# Fitting a nanobody to a TlpA family reductase

The surface this nanobody covers is a patch of loops, bordered by helical residues, on a TlpA family protein disulfide reductase from Ilumatobacter sp. All structures and binding outcomes here come from computation, and none has been measured in the laboratory.

Target sequence: MAGNALTIDAAAQGPTMVVFLAHSCPHCNAEIPVLIDWMASGGLPEGLQIMGVPTAVSRNAVNYPPDEWLAGRGWPWPVLVDESSGDGGAGTAAEAFGATAWPYLVIIGADGLVKVRATGEQTIDELTQLVSAALGT

Starting nanobody: QVKLQESGGGLVQPGGSLRLSCASSVPISNRFDMGWYRQAPGKQRELVAGIDIYGNTNYADSVKGRFTISRDDAKNTVFLQMNSLTTEDTAVYYCNANEKKWYGFTEYWGQGTQVTVSS

Structure prediction before any mutation:
Amino acid sequence: MAGNALTIDAAAQGPTMVVFLAHSCPHCNAEIPVLIDWMASGGLPEGLQIMGVPTAVSRNAVNYPPDEWLAGRGWPWPVLVDESSGDGGAGTAAEAFGATAWPYLVIIGADGLVKVRATGEQTIDELTQLVSAALGT
Amino acid sequence: QVKLQESGGGLVQPGGSLRLSCASSVPISNRFDMGWYRQAPGKQRELVAGIDIYGNTNYADSVKGRFTISRDDAKNTVFLQMNSLTTEDTAVYYCNANEKKWYGFTEYWGQGTQVTVSS
């Protein structure tokens, strides 16, 4: 947290699903409509917050910049944008959460502890199972 | 340290072709999205072409159909094939490597190679 705290505070905002997304990653581009359909189908439990965290940002790659990419894809959830750049930048915590591939999601319980980690594309059924495991529902 | 070295620049007539190369001192596979930028005198540096770790390419509108970016990860090299050159393509061309990171942003620049299109 190089002088700026992350805005991910599950103790203050309840259980939170954090979705780490790379704008040029084909699997991330495939997962966004699945997440939106999951919400539209009523699969998103009440009280669960969702937040997008752009990662692996690259001007040399397609779909740059990531905020315009997410807006153009209809991403409806808050997005953490790190304006302080540099090695070990303060705006993302993907390494601290153990990210190894994109897309990457974690579910943080209201106690602030990581309950679930998953990599790669998830189906609606898989998203439902991950939330059930994380929230005990 | 990551070092990028451009080559292949020079003087060419309008309508001619050049192939630029950029050699990396370290492996680029699964690590760098590569790009070519150019800067003409009195102008800002602009992206000409990019190629990501998946092989997807993107081009500035002014060069689409004339320029082709490619990468050879086994040789740690990226190329820019420039065809149908015009005097508007005269610039210093820079290789750029954008490190694929989970967080933050790191990029590396070459020293540049001059391309001059003149009759």
């Amino acid at each position: 947290m190089a002088g700026n705290a992350l805005t991910i505070d599950a103790a203050a905002q309840g259980p939170t699903m954090v979705v780490f997304l790379a704008h040029s990653c084909p699997h991330c581009n495939a997962e966004i409509p699945v997440l939106i359909d999951w919400m539209a189908s009523g699969g998103l439990p009440e009280g669960l917050q969702i937040m997008g965290v752009p990662t692996a940002v690259s001007r040399n790659a397609v779909n740059y910049p990531p905020d315009e990419w997410l807006a153009g894809r209809g991403w409806p959830w808050p997005v953490l944008v790190d304006e302080s750049s540099g090695d070990g930048g303060a705006g993302t915590a993907a390494e601290a959460f153990g990210a190894t591939a994109w897309p990457y999601l974690v579910i943080i319980g209201a106690d602030g502890l990581v309950k679930v980690r998953a990599t790669g594309e998830q189906t609606i059924d898989e998203l439902t199972q991950l939330v059930s495991a994380a929230l005990g529902t | 340290q990551v070092k990028l070295q451009e080559s292949g620049g020079g003087l060419v007539q309008p309508g001619g072709s050049l192939r630029l190369s950029c050699a990396s001192s370290v492996p680029i596979s699964n690590r760098f999205d590569m790009g070519w930028y150019r800067q003409a005198p009195g102008k800002q540096r602009e992206l000409v072409a990019g190629i990501d770790i998946y092989g997807n390419t993107n081009y500035a509108d002014s060069v689409k159909g004339r320029f082709t970016i490619s990468r050879d990860d086994a040789k740690n090299t990226v190329f820019l094939q420039m065809n149908s050159l015009t005097t508007e393509d005269t610039a210093v061309y820079y290789c750029n490597a954008n490190e694929k990171k989970w967080y933050g942003f790191t990029e590396y620049w070459g020293q540049g190679t001059q391309v001059t299109v003149s009759s």

Numbering runs sequentially along each chain, without an antibody numbering scheme. At the start, the binder's CDR1, CDR2, CDR3 and framework all meet the target loop from Thr55 to Ala61. CDR2 also reaches target Cys25 and Pro26, while CDR3 extends toward target Ala94 and Glu95. Each round modifies the running best, which is initially the starting nanobody.

## Round 1

What does N98W do in the binder's CDR3?

It is expected to help, and becomes the running best. Binder Asn98 hydrogen-bonds to and rests against target Ser58. Tryptophan instead hydrogen-bonds to the backbone of target Val57 and lies across Val57, Ser58 and Arg59. Binder Tyr37 gains a hydrogen bond to target Arg59, while binder Lys100 and Trp102 lose theirs to target Ser24 and Thr55, respectively. Broader coverage of the loop plausibly outweighs these losses.

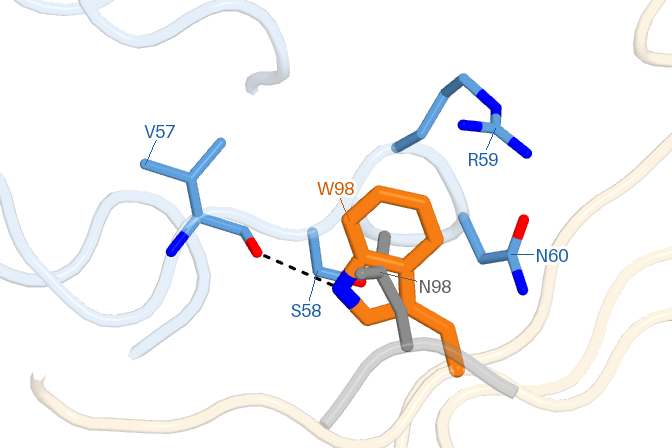
N98W beside target Val57, Ser58, Arg59 and Asn60, with the old side chain gray, the new one orange and target residues blue. Each close-up shows one of several predicted models, with close polar atoms joined by dashes; the discussion ignores those that don't recur across predictions.

## Round 2

How does W98L fare at the same position?

Little change is expected, so Trp98 stays. Leucine packs only against target Ser58 and cannot make the indole's hydrogen bond. Binder Trp102, however, gains contact with target Phe20 and regains its backbone bond to target Thr55. That compensation, together with leucine's own nonpolar bulk, may explain the tie.

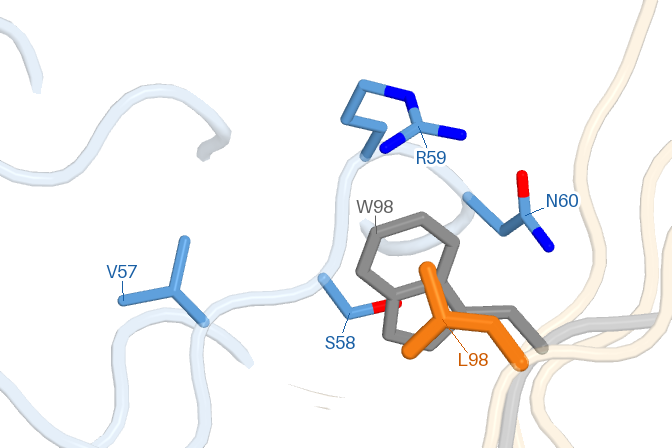
W98L with target Val57, Ser58, Arg59 and Asn60.

## Round 3

What follows from W98H, which puts a smaller ring there?

This substitution is expected to hurt and is dropped. Histidine keeps the hydrogen bond to target Val57 but packs only against target Ser58, and binder Tyr37 loses its bond to target Arg59. Since leucine matches tryptophan while asparagine and histidine trail it, hydrophobic bulk seems to matter more here than hydrogen bonding.

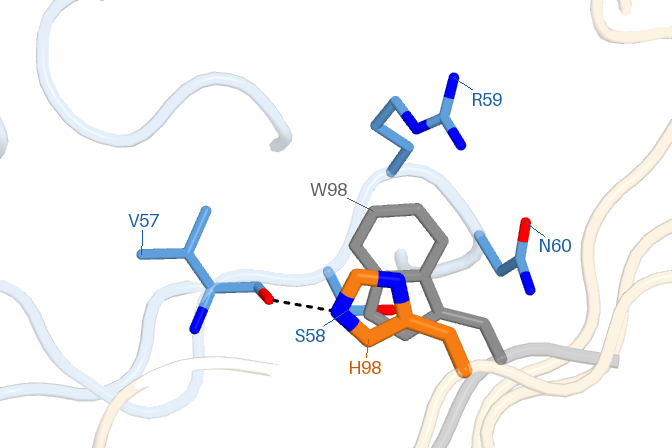
W98H with target Val57, Ser58, Arg59 and Asn60.

## Round 4

What is the effect of Y54V in CDR2?

The model expects it to hurt, so Tyr54 remains. The tyrosine ring lies against target Pro26, a common pairing of aromatic and proline rings. Valine, probably too short, makes no lasting contact with the target, and binder Asp52 also loses its packing against target Ala61.

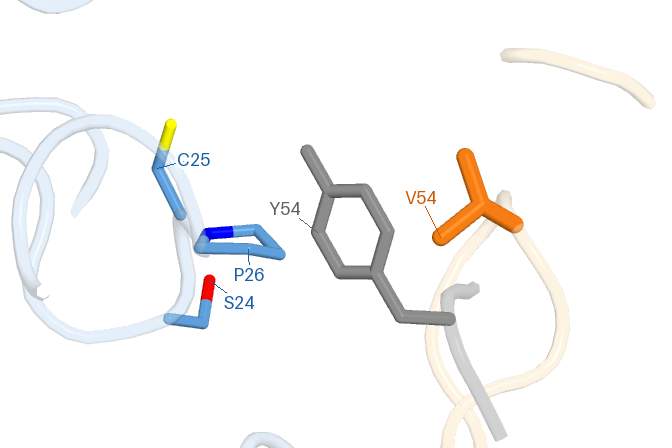
Y54V near target Ser24, Cys25 and Pro26.

## Round 5

What happens when D52H in CDR2 accompanies N96D in CDR3?

The pair is expected to hurt badly and is discarded. In the running best, binder Asp52 sits against target Ala61, and binder Asn96 hydrogen-bonds to target Asn60. The variant cannot be placed reliably, so its contacts are unknown. Histidine might crowd the site, or aspartate might bury a charge where an amide could donate a hydrogen bond, but the two effects cannot be separated.

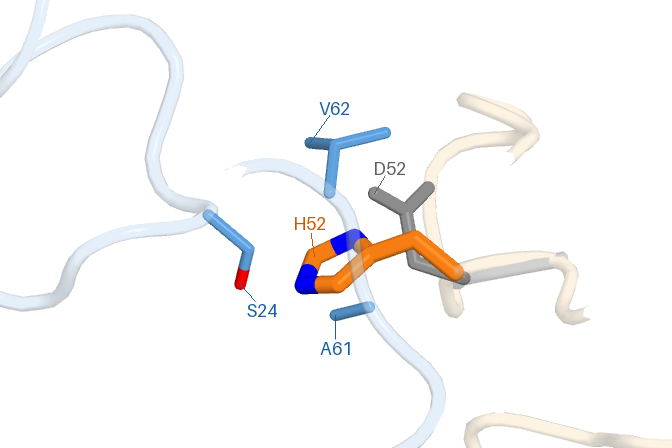
D52H laid onto the earlier design's pose, with target Ser24, Ala61 and Val62.

## Round 6

How does the binder respond to D33V in CDR1 together with Y103S in CDR3?

These are expected to hurt severely, and neither is kept. Binder Asp33 hydrogen-bonds to target Ser58 and, through its backbone, to target Asn60. Binder Tyr103 leans on target Gly91 and Thr92 in a helix. Valine removes a polar side chain and serine removes a broad ring. Either could matter, and the modelled arrangement is too uncertain to tell which.

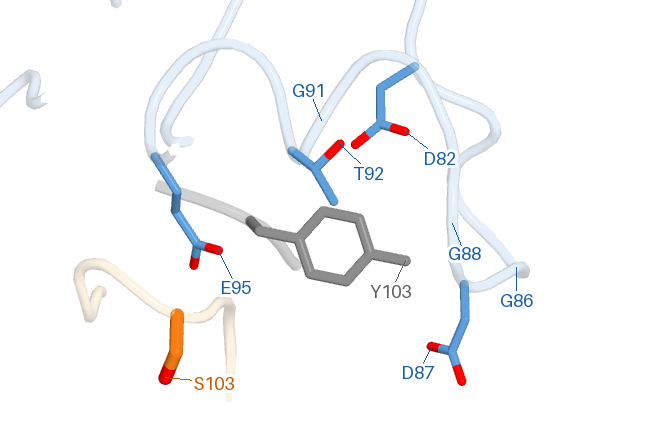
Y103S laid onto the earlier design's pose, with nearby target residues including Asp82, Gly91, Thr92 and Glu95.

## Round 7

What does N96H do in CDR3?

It is expected to hurt, leaving the running best unchanged. Histidine preserves the asparagine's hydrogen bond to target Asn60, but binder Tyr37 loses its bond to target Arg59. The bulkier ring may disturb a closely fitted polar network.

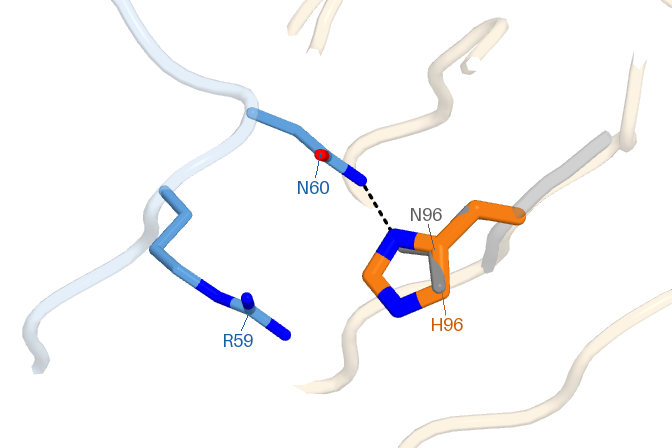
N96H beside target Arg59 and Asn60.

## Round 8

How does T57H in CDR2 compare with the running best?

No real difference is expected, and Thr57 is retained. Both threonine and histidine only graze target Val62, so this position probably contributes little.

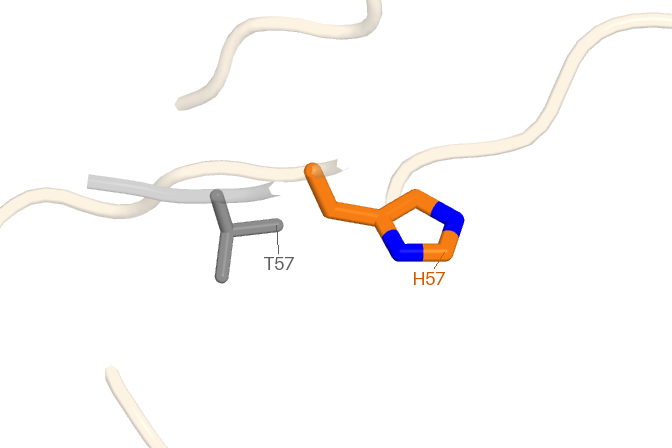
T57H, with no target residue close enough to be drawn.

## Round 9

What comes of W102N in CDR3?

The substitution is expected to hurt and is set aside. Binder Trp102 spreads over target Thr55, Ala94, Ala99, Thr100, Ala101 and the target's own Trp102. Asparagine keeps only the packing against that tryptophan, while forming hydrogen bonds with target Thr55 and Ala99 that involve backbone atoms. Polar bonds appear to be a poor trade for nonpolar cover on this largely hydrophobic patch.

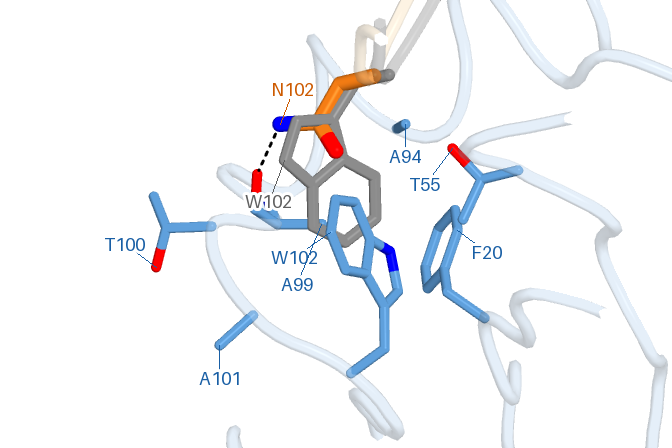
W102N among target Phe20, Thr55, Ala94, Ala99, Thr100, Ala101 and Trp102.

## Round 10

What results from combining G35D in CDR1 with Y54F in CDR2?

Together they are expected to hurt greatly, so both are dropped. Binder Gly35 lies at the edge of contact with target Asn60, and binder Tyr54 packs against target Pro26. No dependable model of the new complex emerges. Aspartate adds bulk and charge where there may be little room, and phenylalanine lacks a hydroxyl, but this round alone cannot apportion the damage.

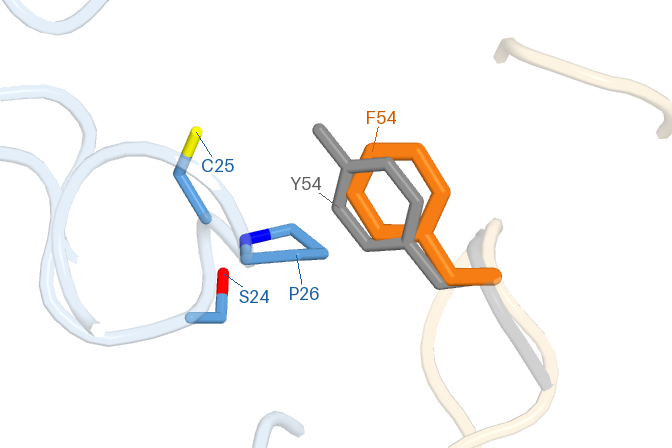
Y54F laid onto the earlier design's pose, near target Ser24, Cys25 and Pro26.

## Round 11

What does K100A do in CDR3?

It is expected to help, and joins N98W in the running best. Lysine packs against target Ala56 and Ser58 without forming a salt bridge. Alanine keeps the Ala56 contact, and binder Tyr54 now also reaches target Ser24. Removing a long, flexible, charged side chain may lower the cost of settling against the loop.

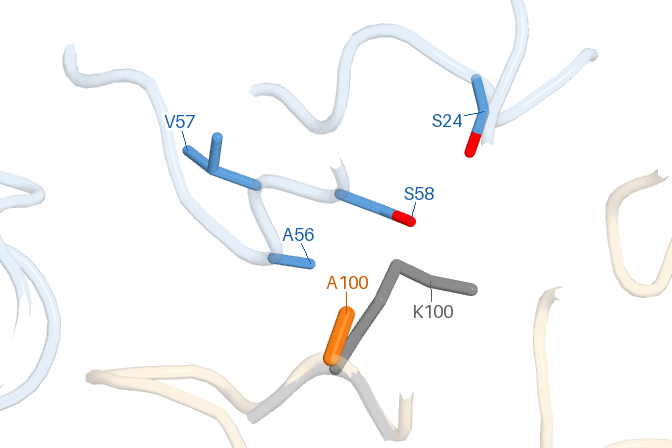
K100A with target Ser24, Ala56, Val57 and Ser58.

## Round 12

How does W102I fare in CDR3?

It is expected neither to help nor to hurt, so the binder keeps Trp102. Isoleucine retains the backbone hydrogen bond to target Thr55 and the packing against target Trp102. It gives up the indole's wider coverage, and binder Trp98 stops packing against target Val57. Asparagine keeps similar contacts in round 9 yet fares worse, which suggests that nonpolar character counts for more than size.

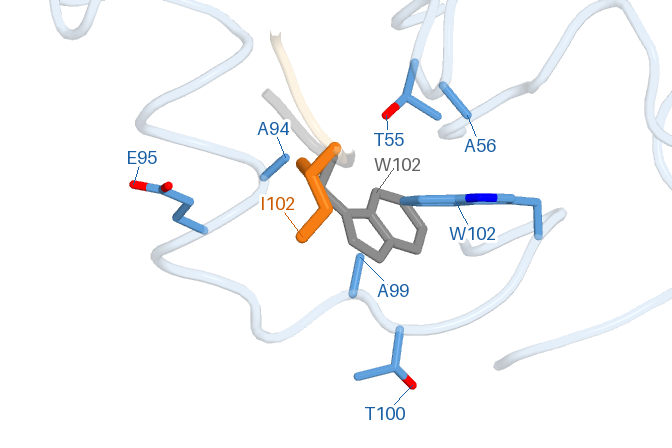
W102I among target Thr55, Ala56, Ala94, Glu95, Ala99, Thr100 and Trp102.

## Round 13

What is the effect of N30D in CDR1?

Predicted binding stays about level, and the substitution is not adopted. Neither side chain makes sustained contact with the target, which probably explains why the added charge is tolerated. Binder Trp98 loses its packing against target Val57 with no evident cost.

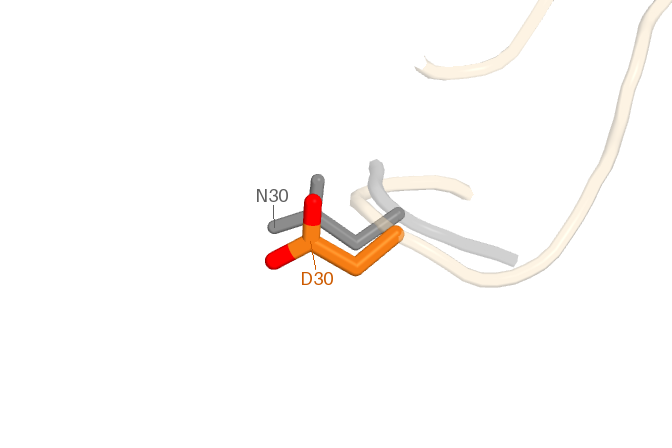
N30D, with no target residue near enough to be drawn.

## Round 14

What does Y54F do by itself in CDR2?

Removing the hydroxyl is expected to hurt, so Tyr54 stays. Both rings pack against target Ser24, Cys25 and Pro26, and the contacts therefore do not explain the difference. The loss is smaller than in round 10, which casts suspicion on G35D there, although the running best has since changed.

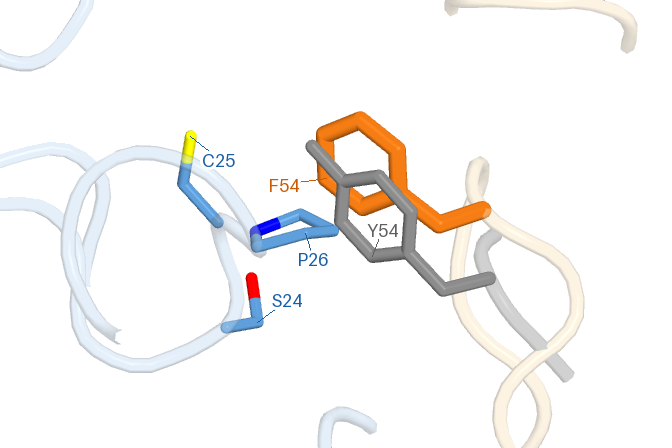
Y54F beside target Ser24, Cys25 and Pro26.

## Round 15

What happens when D52S in CDR2 accompanies W102I in CDR3?

The pair is expected to help, and both substitutions enter the running best. Binder Asp52 packs against target Ala61, whereas serine only brushes target Ala61 and Ser24. Binder Ile102 keeps the backbone bond to target Thr55 and packs against target Glu95 and Trp102.

Nearby, binder Asn56 gains a hydrogen bond to the backbone of target Ser24, and binder Asn58 shifts its bond from the backbone of target Asn60 to that of Val62. Binder Asp33 regains packing against target Ser58, while binder Trp98 loses its packing against target Val57. Because W102I alone is neutral on the same design, the gain points to D52S, by itself or in concert with isoleucine. A small, uncharged residue may let CDR2 settle more favorably.

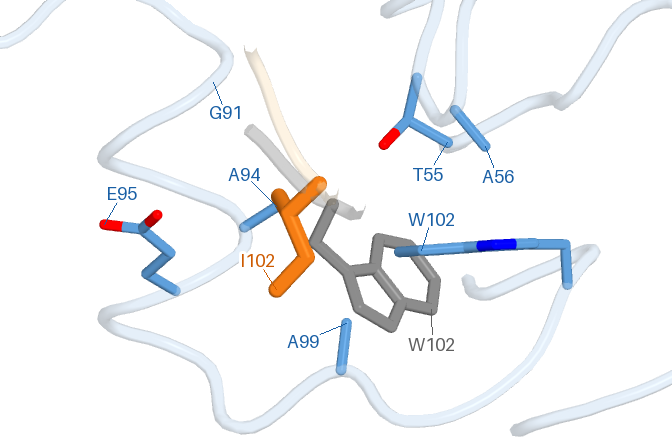
W102I among target Thr55, Ala56, Gly91, Ala94, Glu95, Ala99 and Trp102.

## What this target asks of a binder

The best design overall carries D52S, N98W, K100A and W102I. It is predicted to bind far better than the starting nanobody, and its interface is modelled with confidence.

Final sequence: QVKLQESGGGLVQPGGSLRLSCASSVPISNRFDMGWYRQAPGKQRELVAGISIYGNTNYADSVKGRFTISRDDAKNTVFLQMNSLTTEDTAVYYCNAWEAKIYGFTEYWGQGTQVTVSS

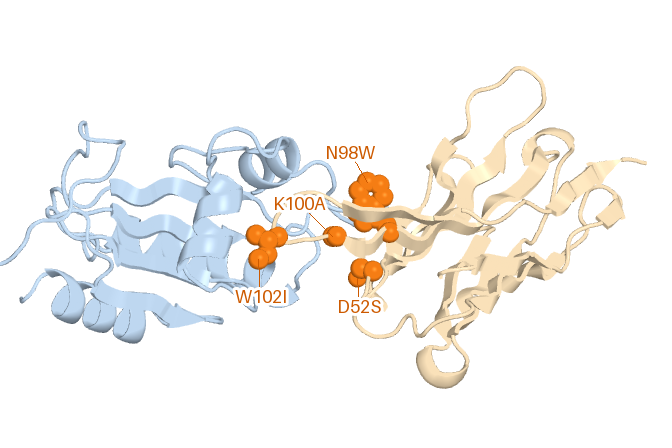
The whole final complex, with the target pale blue, the binder pale orange and side chains that differ from the start as orange spheres.

The predictions favor a polar network around target Ser58, Arg59 and Asn60. Binder Asp33, Tyr37 and Asn96 supply hydrogen bonds, and binder Glu107 forms a salt bridge with target Arg59. Of these, only Asn96 is varied alone, and it outperforms histidine.

Around that network, they favor hydrophobic side chains at binder positions 98 (tryptophan or leucine) and 102 (tryptophan or isoleucine), and tyrosine at 54 against target Ser24 to Pro26. Binder Tyr103 covers target Asp82, Gly91 and Thr92, though its individual contribution is untested. Small, uncharged residues are preferred at binder position 100 and probably at 52, while positions 30 and 57 tolerate the changes tried.

The predictions disfavor asparagine or histidine at binder position 98, asparagine at 102, and valine or phenylalanine at 54. They most strongly disfavor D52H with N96D, D33V with Y103S, and G35D with Y54F, each of which alters a residue beside target Asn60.